# Substitutions in a nanobody modelled against a Rotaria ubiquitin-like protein

The target is a ubiquitin-like domain-containing protein from Rotaria.

Target sequence: MYFLVLFEPTGERIIYQNEKPSETVTVKDLLEWITDRFHFETGTGEIGNRRLSLLYDNTELQLHWFLRDINIRFGATVKCAVIEG

Starting nanobody, numbered sequentially like the target: QVQLQESGGGLVQAGGSLRLSCAASGRTSSIYSMGWFRQAPGKEREFVAAIRWSSGSTKYVDSVKGRFTISRDNSKNTVYLEMNSLKPEDTAVYYCGAFVYITDSSGNEVLELYWGQGTQVTVSS

In silico complex, binder last:
């Protein structure tokens, strides 16, 4: 499985590549992998709830979905976005 | 909702030490990670350190490695930043941040980011 992750808060990009996609890898697992890798800049002092979401083909991916069932195209872009709660 | 309260900031001479604390309260049962960020005057908030709540795994920005230690106390929902060998460049407001899993109104799990109010750290030369 091979695709780009765009971390929208910073514009940074990283390649997600999983050579073992047969496991029960979820959208939640992907989001955790992303949050471990990006420096997150939030601007000046905003306080309040901010939801971090993954988007593919303009669809918000639900955390419980299995990554293999989403059919992410080879070399596609998945966006990690901050959405107001 | 989750509330974060920082404490332990202050004025210290270069080479000195401080320990910051951040206590989480409210709906804290699903904290994924907590961490520290800082903002110097006229600059954007930058990452300092984070700790994965379940595993205790840590990450640091390069400029603080070997000088700062993040730790946690799960029983108190509290994260700590032990800052040693402080430099004037470490002067900033330090913010606690937390990634927390919340169930939305539709019953779906989502990951939310919460911020504290900040605590001032000033390192004099």
């Amino acid at each position: 499985m091979y695709f780009l992750v765009l971390f929208e808060p910073t514009g940074e990009r990283i390649i997600y590549q999983n050579e073992k996609p047969s496991e029960t890898v979820t959208v939640k697992d992907l989001l955790e992998w992303i949050t471990d890798r990006f420096h997150f800049e939030t601007g000046t002092g905003e306080i309040g709830n901010r939801r971090l979401s993954l988007l593919y083909d303009n669809t918000e991916l639900q955390l419980h979905w299995f990554l293999r069932d989403i059919n992410i195209r080879f070399g596609a872009t998945v966006k990690c976005a901050v959405i107001e709660g | 909702q989750v509330q974060l309260q920082e404490s332990g900031g202050g004025l210290v001479q270069a080479g000195g030490s401080l320990r910051l604390s951040c206590a989480a309260s409210g709906r804290t049962s699903s904290i994924y990670s907590m961490g520290w960020f800082r903002q110097a005057p006229g600059k954007e908030r930058e990452f300092v350190a984070a700790i994965r709540w379940s595993s205790g795994s840590t990450k640091y920005v390069d400029s603080v490695k070997g000088r700062f230690t993040i730790s946690r106390d799960n029983s108190k929902n509290t994260v700590y930043l032990e800052m040693n060998s402080l430099k004037p460049e470490d002067t900033a407001v330090y913010y606690c941040g937390a990634f927390v899993y919340i169930t939305d109104s539709s019953g779906n799990e989502v990951l939310e980011l919460y911020w504290g109010q900040g605590t001032q750290v000033t390192v004099s030369s």

All structures and outcomes are computed rather than measured, with each effect judged by comparing predicted interfaces.

## Trial 1: E112→S

The substitution E112→S, in the nanobody's CDR3 loop, is predicted to improve binding. The glutamate rests against target R51 without forming a salt bridge, whereas serine only grazes target R50 and R51. Framework residue W115 also loses its packing on target F40. These contacts do not explain the gain, although a small polar side chain may be easier to accommodate here. The variant becomes the baseline, the design on which further substitutions are made.

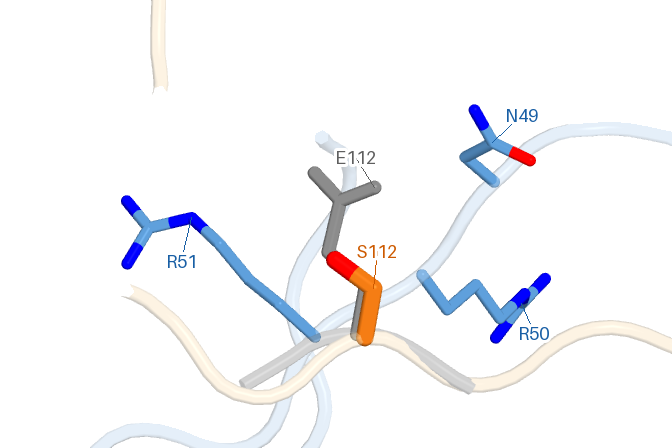
E112→S beside target N49, R50 and R51, with the old side chain in gray, the new one in orange and target residues in blue. Only one of the repeated predictions is pictured each time, with dashes for its possible hydrogen bonds; the text goes by what most predictions agree on, which may be fewer bonds.

## Trial 2: Y32→F, R52→S and Y101→H

With Y32→F in CDR1, R52→S in CDR2 and Y101→H in CDR3, predicted affinity is much lower. In the baseline, all three binder residues engage an acidic target helix. Y32 hydrogen-bonds to target D36 and the backbone of E32, R52 forms salt bridges with both, and Y101 hydrogen-bonds to E32 while packing on target K28, E32 and L63. The variant has no reliable bound structure. Removing two hydroxyls and a positive charge plausibly weakens this polar network, but the individual effects cannot be separated.

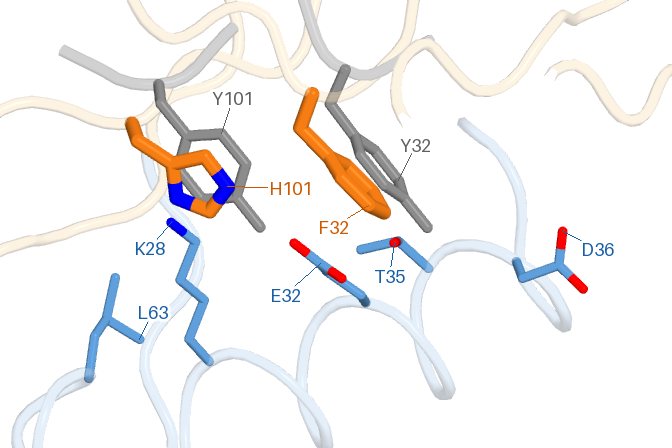
Y101→H and Y32→F with target K28, E32, T35, D36 and L63.

## Trial 3: L111→W and Y114→I

The CDR3 pair L111→W and Y114→I is predicted to impair binding severely. Binder L111 lies against target L31 and makes a backbone hydrogen bond with L52 in a target strand, while binder Y114 rests on target N49. After the change, no convincing complex emerges. Tryptophan may be too bulky beside the paired backbones, or the loss of the tyrosine ring may be responsible.

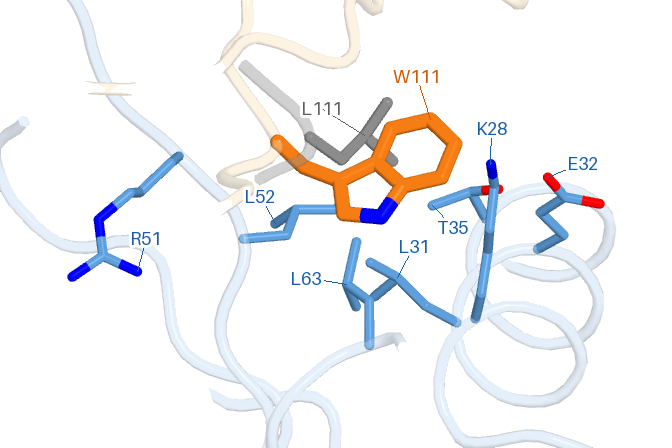
L111→W, overlaid on the baseline pose, near target L31, L52 and L63.

## Trial 4: Y101→K and L111→N

Combining Y101→K with L111→N gives a far poorer predicted binder, whose placement on the target is uncertain. Lysine could in principle pair with target E32, but it lacks the flat ring that covers target K28 and L63, and it brings a positive charge toward K28. Asparagine puts a polar amide where leucine meets the nonpolar target L31. Either mismatch could account for the result.

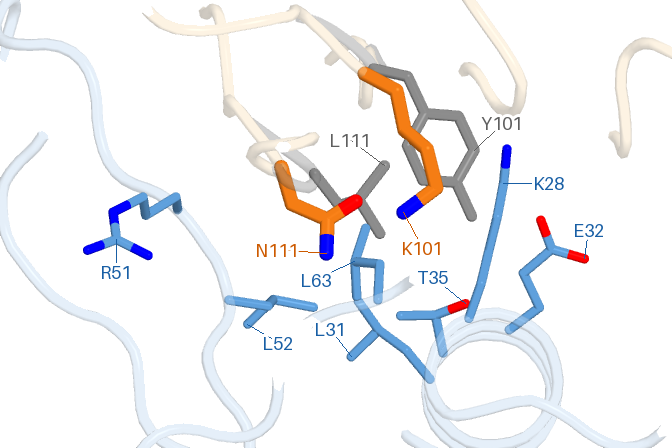
L111→N and Y101→K, overlaid on the baseline pose, near target K28, L31, E32 and L63.

## Trial 5: E109→W

On its own, E109→W in CDR3 is predicted to diminish binding. The glutamate forms a salt bridge with target K28 and packs against target L63. Tryptophan cannot form the bridge and, despite its size, makes only marginal contact with L63. The likely lesson is that this position benefits from a charge complementary to the lysine.

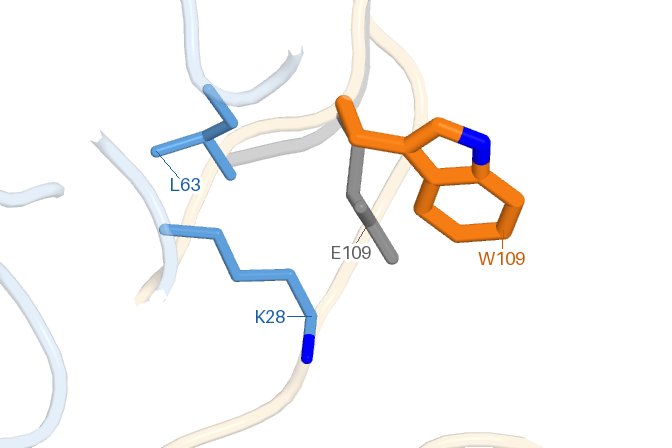
E109→W with target K28 and L63.

## Trial 6: V110→Q, L111→M and L113→W

The CDR3 substitutions V110→Q, L111→M and L113→W together come out behind in the prediction. Yet each adds contacts. Glutamine keeps valine's packing on target R51 and adds a hydrogen bond to it. Methionine reaches target T35 and L52 as well as L31, and tryptophan packs on target F40 and R50. The backbone hydrogen bonds to target L52 and R50 both survive. The contacts therefore do not explain the decline, and touching more of the target need not mean fitting it better.

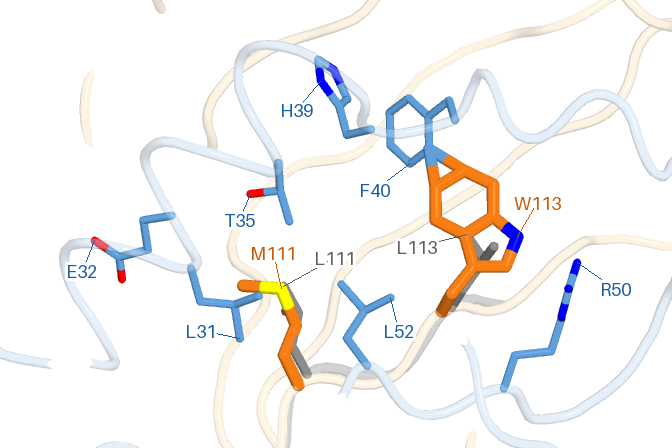
L111→M and L113→W with target L31, T35, F40, R50 and L52.

## Trial 7: Y101→V

Predicted affinity is sharply lower with Y101→V alone. Tyrosine spans target K28, E32 and L63 and hydrogen-bonds to E32; with valine, the nanobody finds no dependable position on the target. Valine is short and has no polar group, so it probably can supply neither the reach nor the bond. Because nothing else changes, this trial identifies binder Y101 as an important residue in the modelled interface.

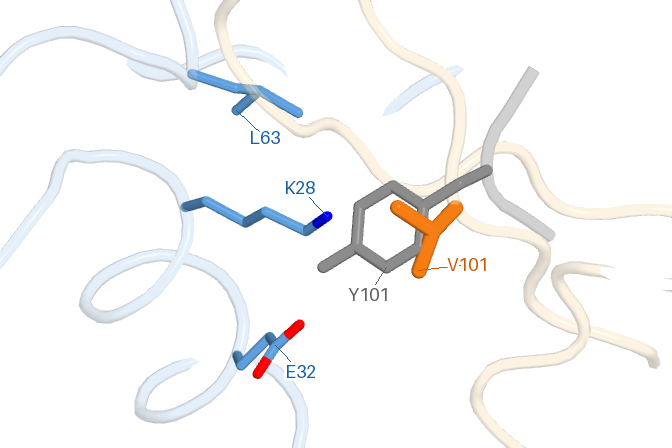
Y101→V, overlaid on the baseline pose, with target K28, E32 and L63.

## Trial 8: V110→Q, L111→D and S112→W

Changing three consecutive CDR3 residues, V110→Q, L111→D and S112→W, is predicted to impair binding greatly. In the baseline this stretch runs along target R50, R51 and L52, but the variant yields no trustworthy binding mode. Glutamine at 110 is compatible with a defined complex in trial 6, so suspicion falls on the other two. Aspartate would place a charge against the hydrophobic target L31, and tryptophan adds considerable bulk at 112.

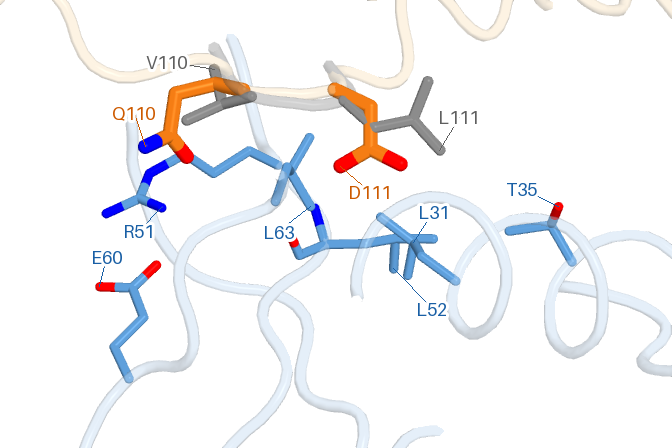
L111→D and V110→Q, overlaid on the baseline pose, near target L31, R51 and L52.

## Trial 9: Y101→F and L113→Y

The variant carrying Y101→F and L113→Y is a poorer predicted binder. Phenylalanine preserves the packing on target K28, E32 and L63 but, lacking a hydroxyl, loses the hydrogen bond to E32. Tyrosine at 113 keeps the backbone bond to target R50 and adds packing on target T42, R50 and V82. Since a defined complex remains, unlike with valine, the ring at 101 appears useful in itself. The decline could stem from the missing hydroxyl, the larger residue at 113, or both.

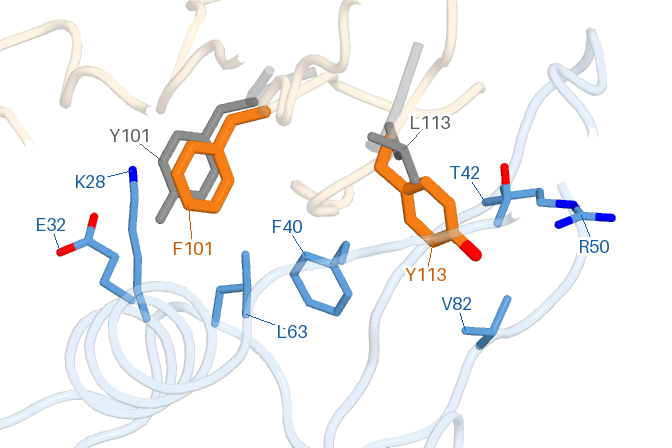
L113→Y and Y101→F with target K28, E32, T42, R50, L63 and V82.

## Trial 10: S112→L

The single substitution S112→L falls far behind in the prediction. Serine has only slight contact with target R50 and R51, yet with leucine the complex can no longer be modelled with confidence. Those slight contacts do not explain so large an effect. Glutamate is tolerated here and serine is favored, which suggests that a bulky nonpolar group suits this spot beside two arginines poorly.

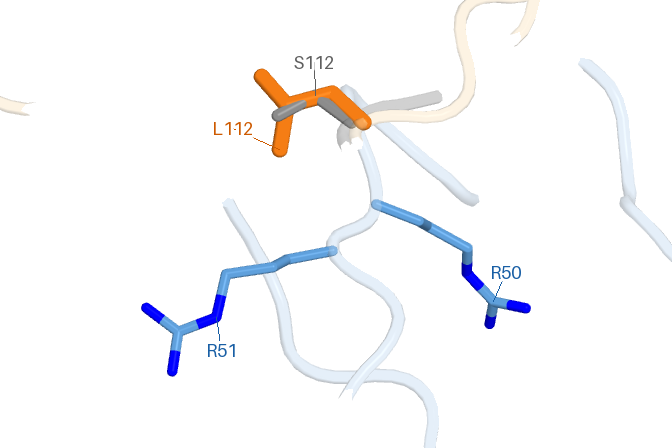
S112→L with target R50 and R51.

## Trial 11: Y101→F and Y114→S

Pairing Y101→F with Y114→S is predicted to diminish binding drastically, leaving the bound arrangement unresolved. Phenylalanine again removes the hydroxyl that bonds to target E32, while serine removes the ring lying on target N49. Phenylalanine at 101 still allows a defined complex in trial 9, so binder Y114 may matter more than its modest contact implies. Its effect is not isolated, however.

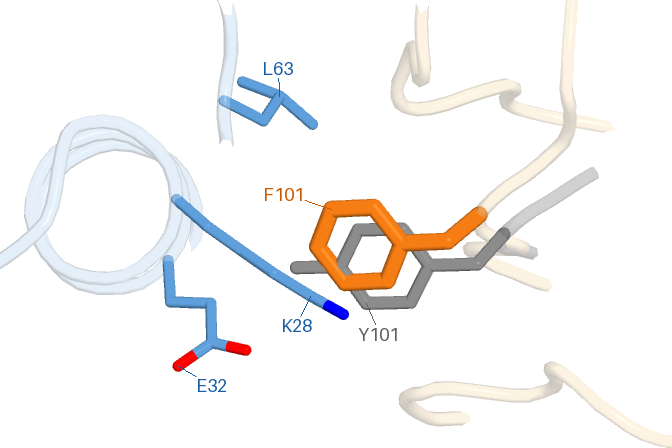
Y101→F with target K28, E32 and L63.

## Trial 12: S33→T and F99→Y

With S33→T in CDR1 and F99→Y in CDR3, predicted affinity is higher. Serine has no consistent target contact, but threonine, one methyl group larger, packs on target F40. Tyrosine keeps phenylalanine's contact with target L52 and also reaches F40.

The surrounding contacts shift too. Binder Y32 gains packing on target T35 but loses its bond to D36, and binder R52 bonds to the T35 backbone. Binder L111 now packs on target L52, while Y101 loses its packing on target E32. Better coverage of the hydrophobic F40 is a plausible source of the gain, though neither substitution can take sole credit. Both enter the baseline.

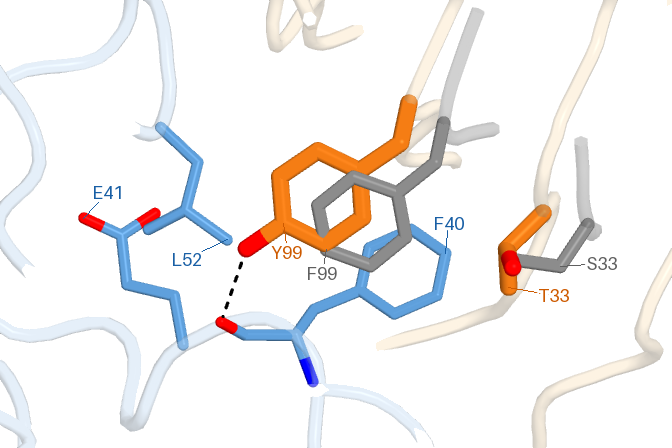
F99→Y and S33→T with target F40, E41 and L52.

## Trial 13: T33→Y, E109→W and L111→I

The combination T33→Y, E109→W and L111→I is a much poorer predicted binder, with no well-defined complex. Tyrosine introduces a large ring where threonine meets target F40. Tryptophan removes the capacity for a salt bridge with target K28, a change already unfavorable in trial 5. Isoleucine branches closer to the backbone than leucine and may sit differently against target L31 and L52. The share of each is unknown.

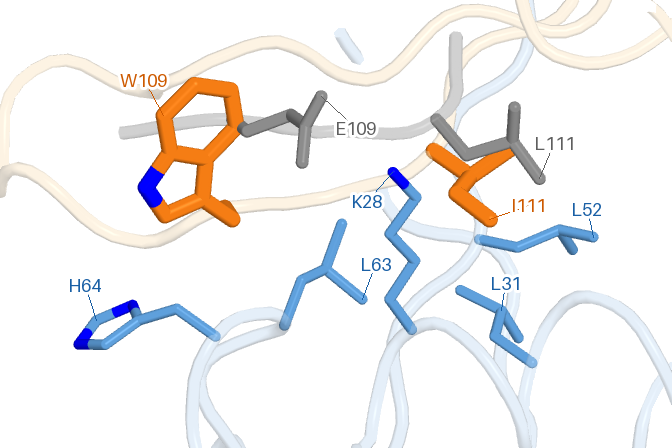
L111→I and E109→W with target K28, L31, L52, L63 and H64.

## Trial 14: Y99→V, N108→S and L113→W

Together, Y99→V, N108→S and L113→W in CDR3 are predicted to impair binding heavily, and no credible pose remains. Valine takes away the ring that packs on target F40 and L52. Serine shortens a side chain that hydrogen-bonds to target Q62, and tryptophan enlarges the residue lying along target R50. Tryptophan at 113 permits a defined complex in trial 6, so the lost ring at 99 is a reasonable, though unproven, suspect.

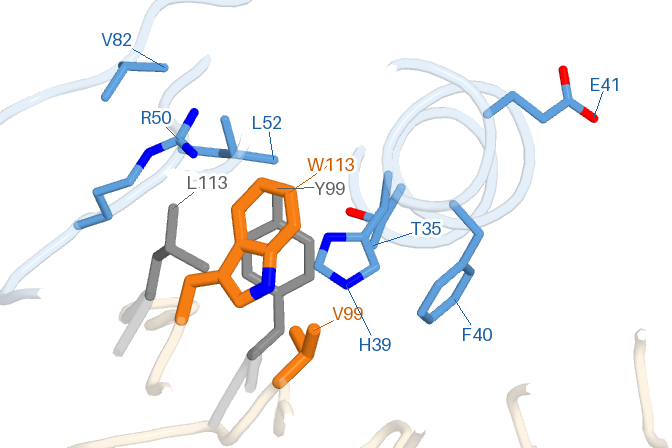
L113→W and Y99→V with target F40, R50, L52 and V82.

## Trial 15: G35→F, K59→R and Y99→F

Introducing G35→F in CDR1, K59→R in CDR2 and Y99→F in CDR3 is predicted to boost binding. Binder residue 35 has no persistent target contact as either glycine or phenylalanine. Lysine at 59 brushes target F38, and arginine extends this light contact to target D36, H39 and F40. The restored phenylalanine at 99 still packs on target F40 and L52, so the hydroxyl is unnecessary for those contacts.

Meanwhile, binder A50 loses its packing on target F40, and binder R52 loses its bond to the target T35 backbone. The contacts offer no clear explanation, although the new ring at 35 might support the binding loops from within the nanobody. All three substitutions are carried into the baseline.

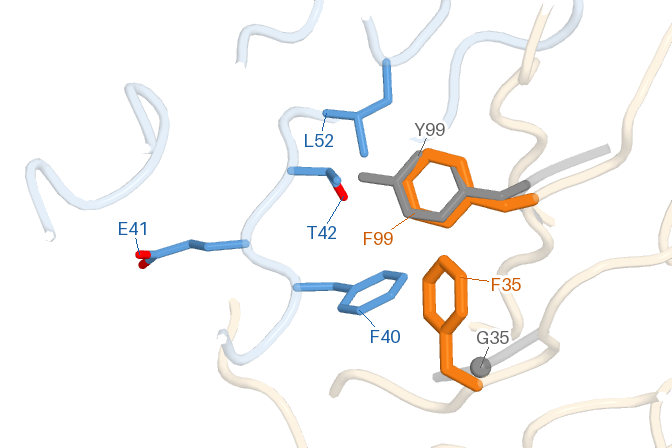
Y99→F and G35→F with target F40, E41, T42 and L52.

## Trial 16: Y32→R, R59→M and N108→H

Predicted affinity is far lower after Y32→R, R59→M and N108→H. Arginine at 32 keeps a hydrogen bond to target T35 and gains a salt bridge with D36, but gives up tyrosine's packing on target E32 and T35. Methionine loses the light contacts of binder R59. Histidine packs on and hydrogen-bonds to target Q62, which asparagine only skims in this baseline. The new polar contacts evidently fail to compensate, perhaps for the lost aromatic packing or the lost charge at 59.

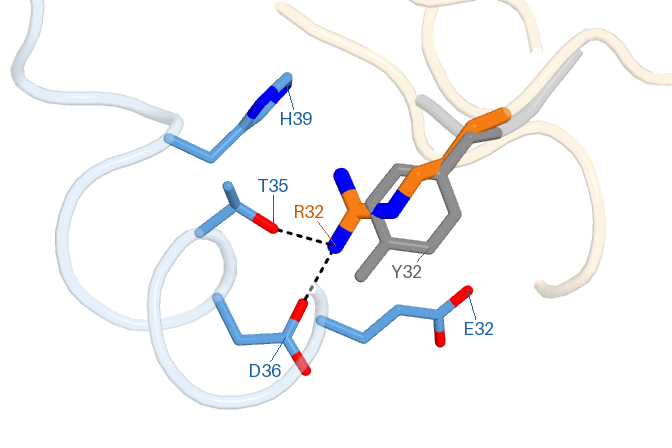
Y32→R with target E32, T35, D36 and H39.

## Trial 17: L113→F

The substitution L113→F comes out behind the baseline in the prediction. Phenylalanine retains the backbone hydrogen bond to target R50 and adds packing on target F40, while framework residue F37 loses contact with target E41. The ring may displace its neighbors. This agrees with the unfavorable outcomes of variants containing tryptophan or tyrosine here, and leucine is retained.

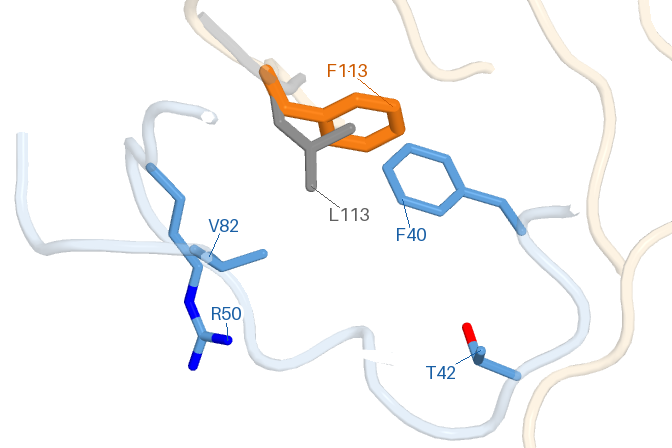
L113→F with target F40, T42, R50 and V82.

## The final design

The best design is that of trial 15, which differs from the start by S33→T, G35→F, K59→R and E112→S. It is a far better predicted binder than the starting nanobody, although its modelled interface is only moderately confident.

Final sequence: QVQLQESGGGLVQAGGSLRLSCAASGRTSSIYTMFWFRQAPGKEREFVAAIRWSSGSTRYVDSVKGRFTISRDNSKNTVYLEMNSLKPEDTAVYYCGAFVYITDSSGNEVLSLYWGQGTQVTVSS

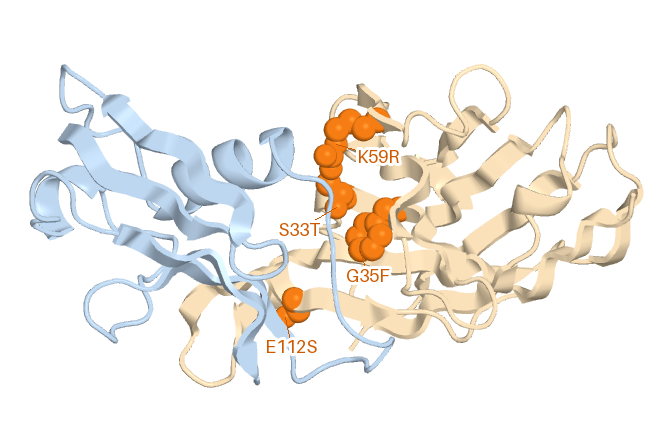
The final complex, with the target in pale blue, the binder in pale orange and the side chains that differ from the start as orange spheres.

## What the predictions favor against this target

Along the target's strand, the predictions favor backbone hydrogen bonds from binder L111 and L113 to target L52 and R50, with leucine at both positions and a small polar residue at 112 between them. On the target's helix, they favor tyrosine at binder 101 and 32 for packing and hydrogen bonding, glutamate at 109 opposite target K28, and arginine at 52 opposite target D36. Target F40 is covered by an aromatic ring at binder 99 and by framework F37, with framework F47 and W115 on the adjoining target loop. T33, F35 and R59 are favored only as parts of combinations.

The clearest changes to avoid, each unfavorable alone in the prediction, are valine at binder 101, tryptophan at 109, leucine at 112 and phenylalanine at 113. Every variant that replaces binder Y32, L111 or Y114 also fares worse, though always with other substitutions present. Overall, the predictions favor preserving backbone pairing, aromatic packing and complementary charges over adding bulk to gain contacts.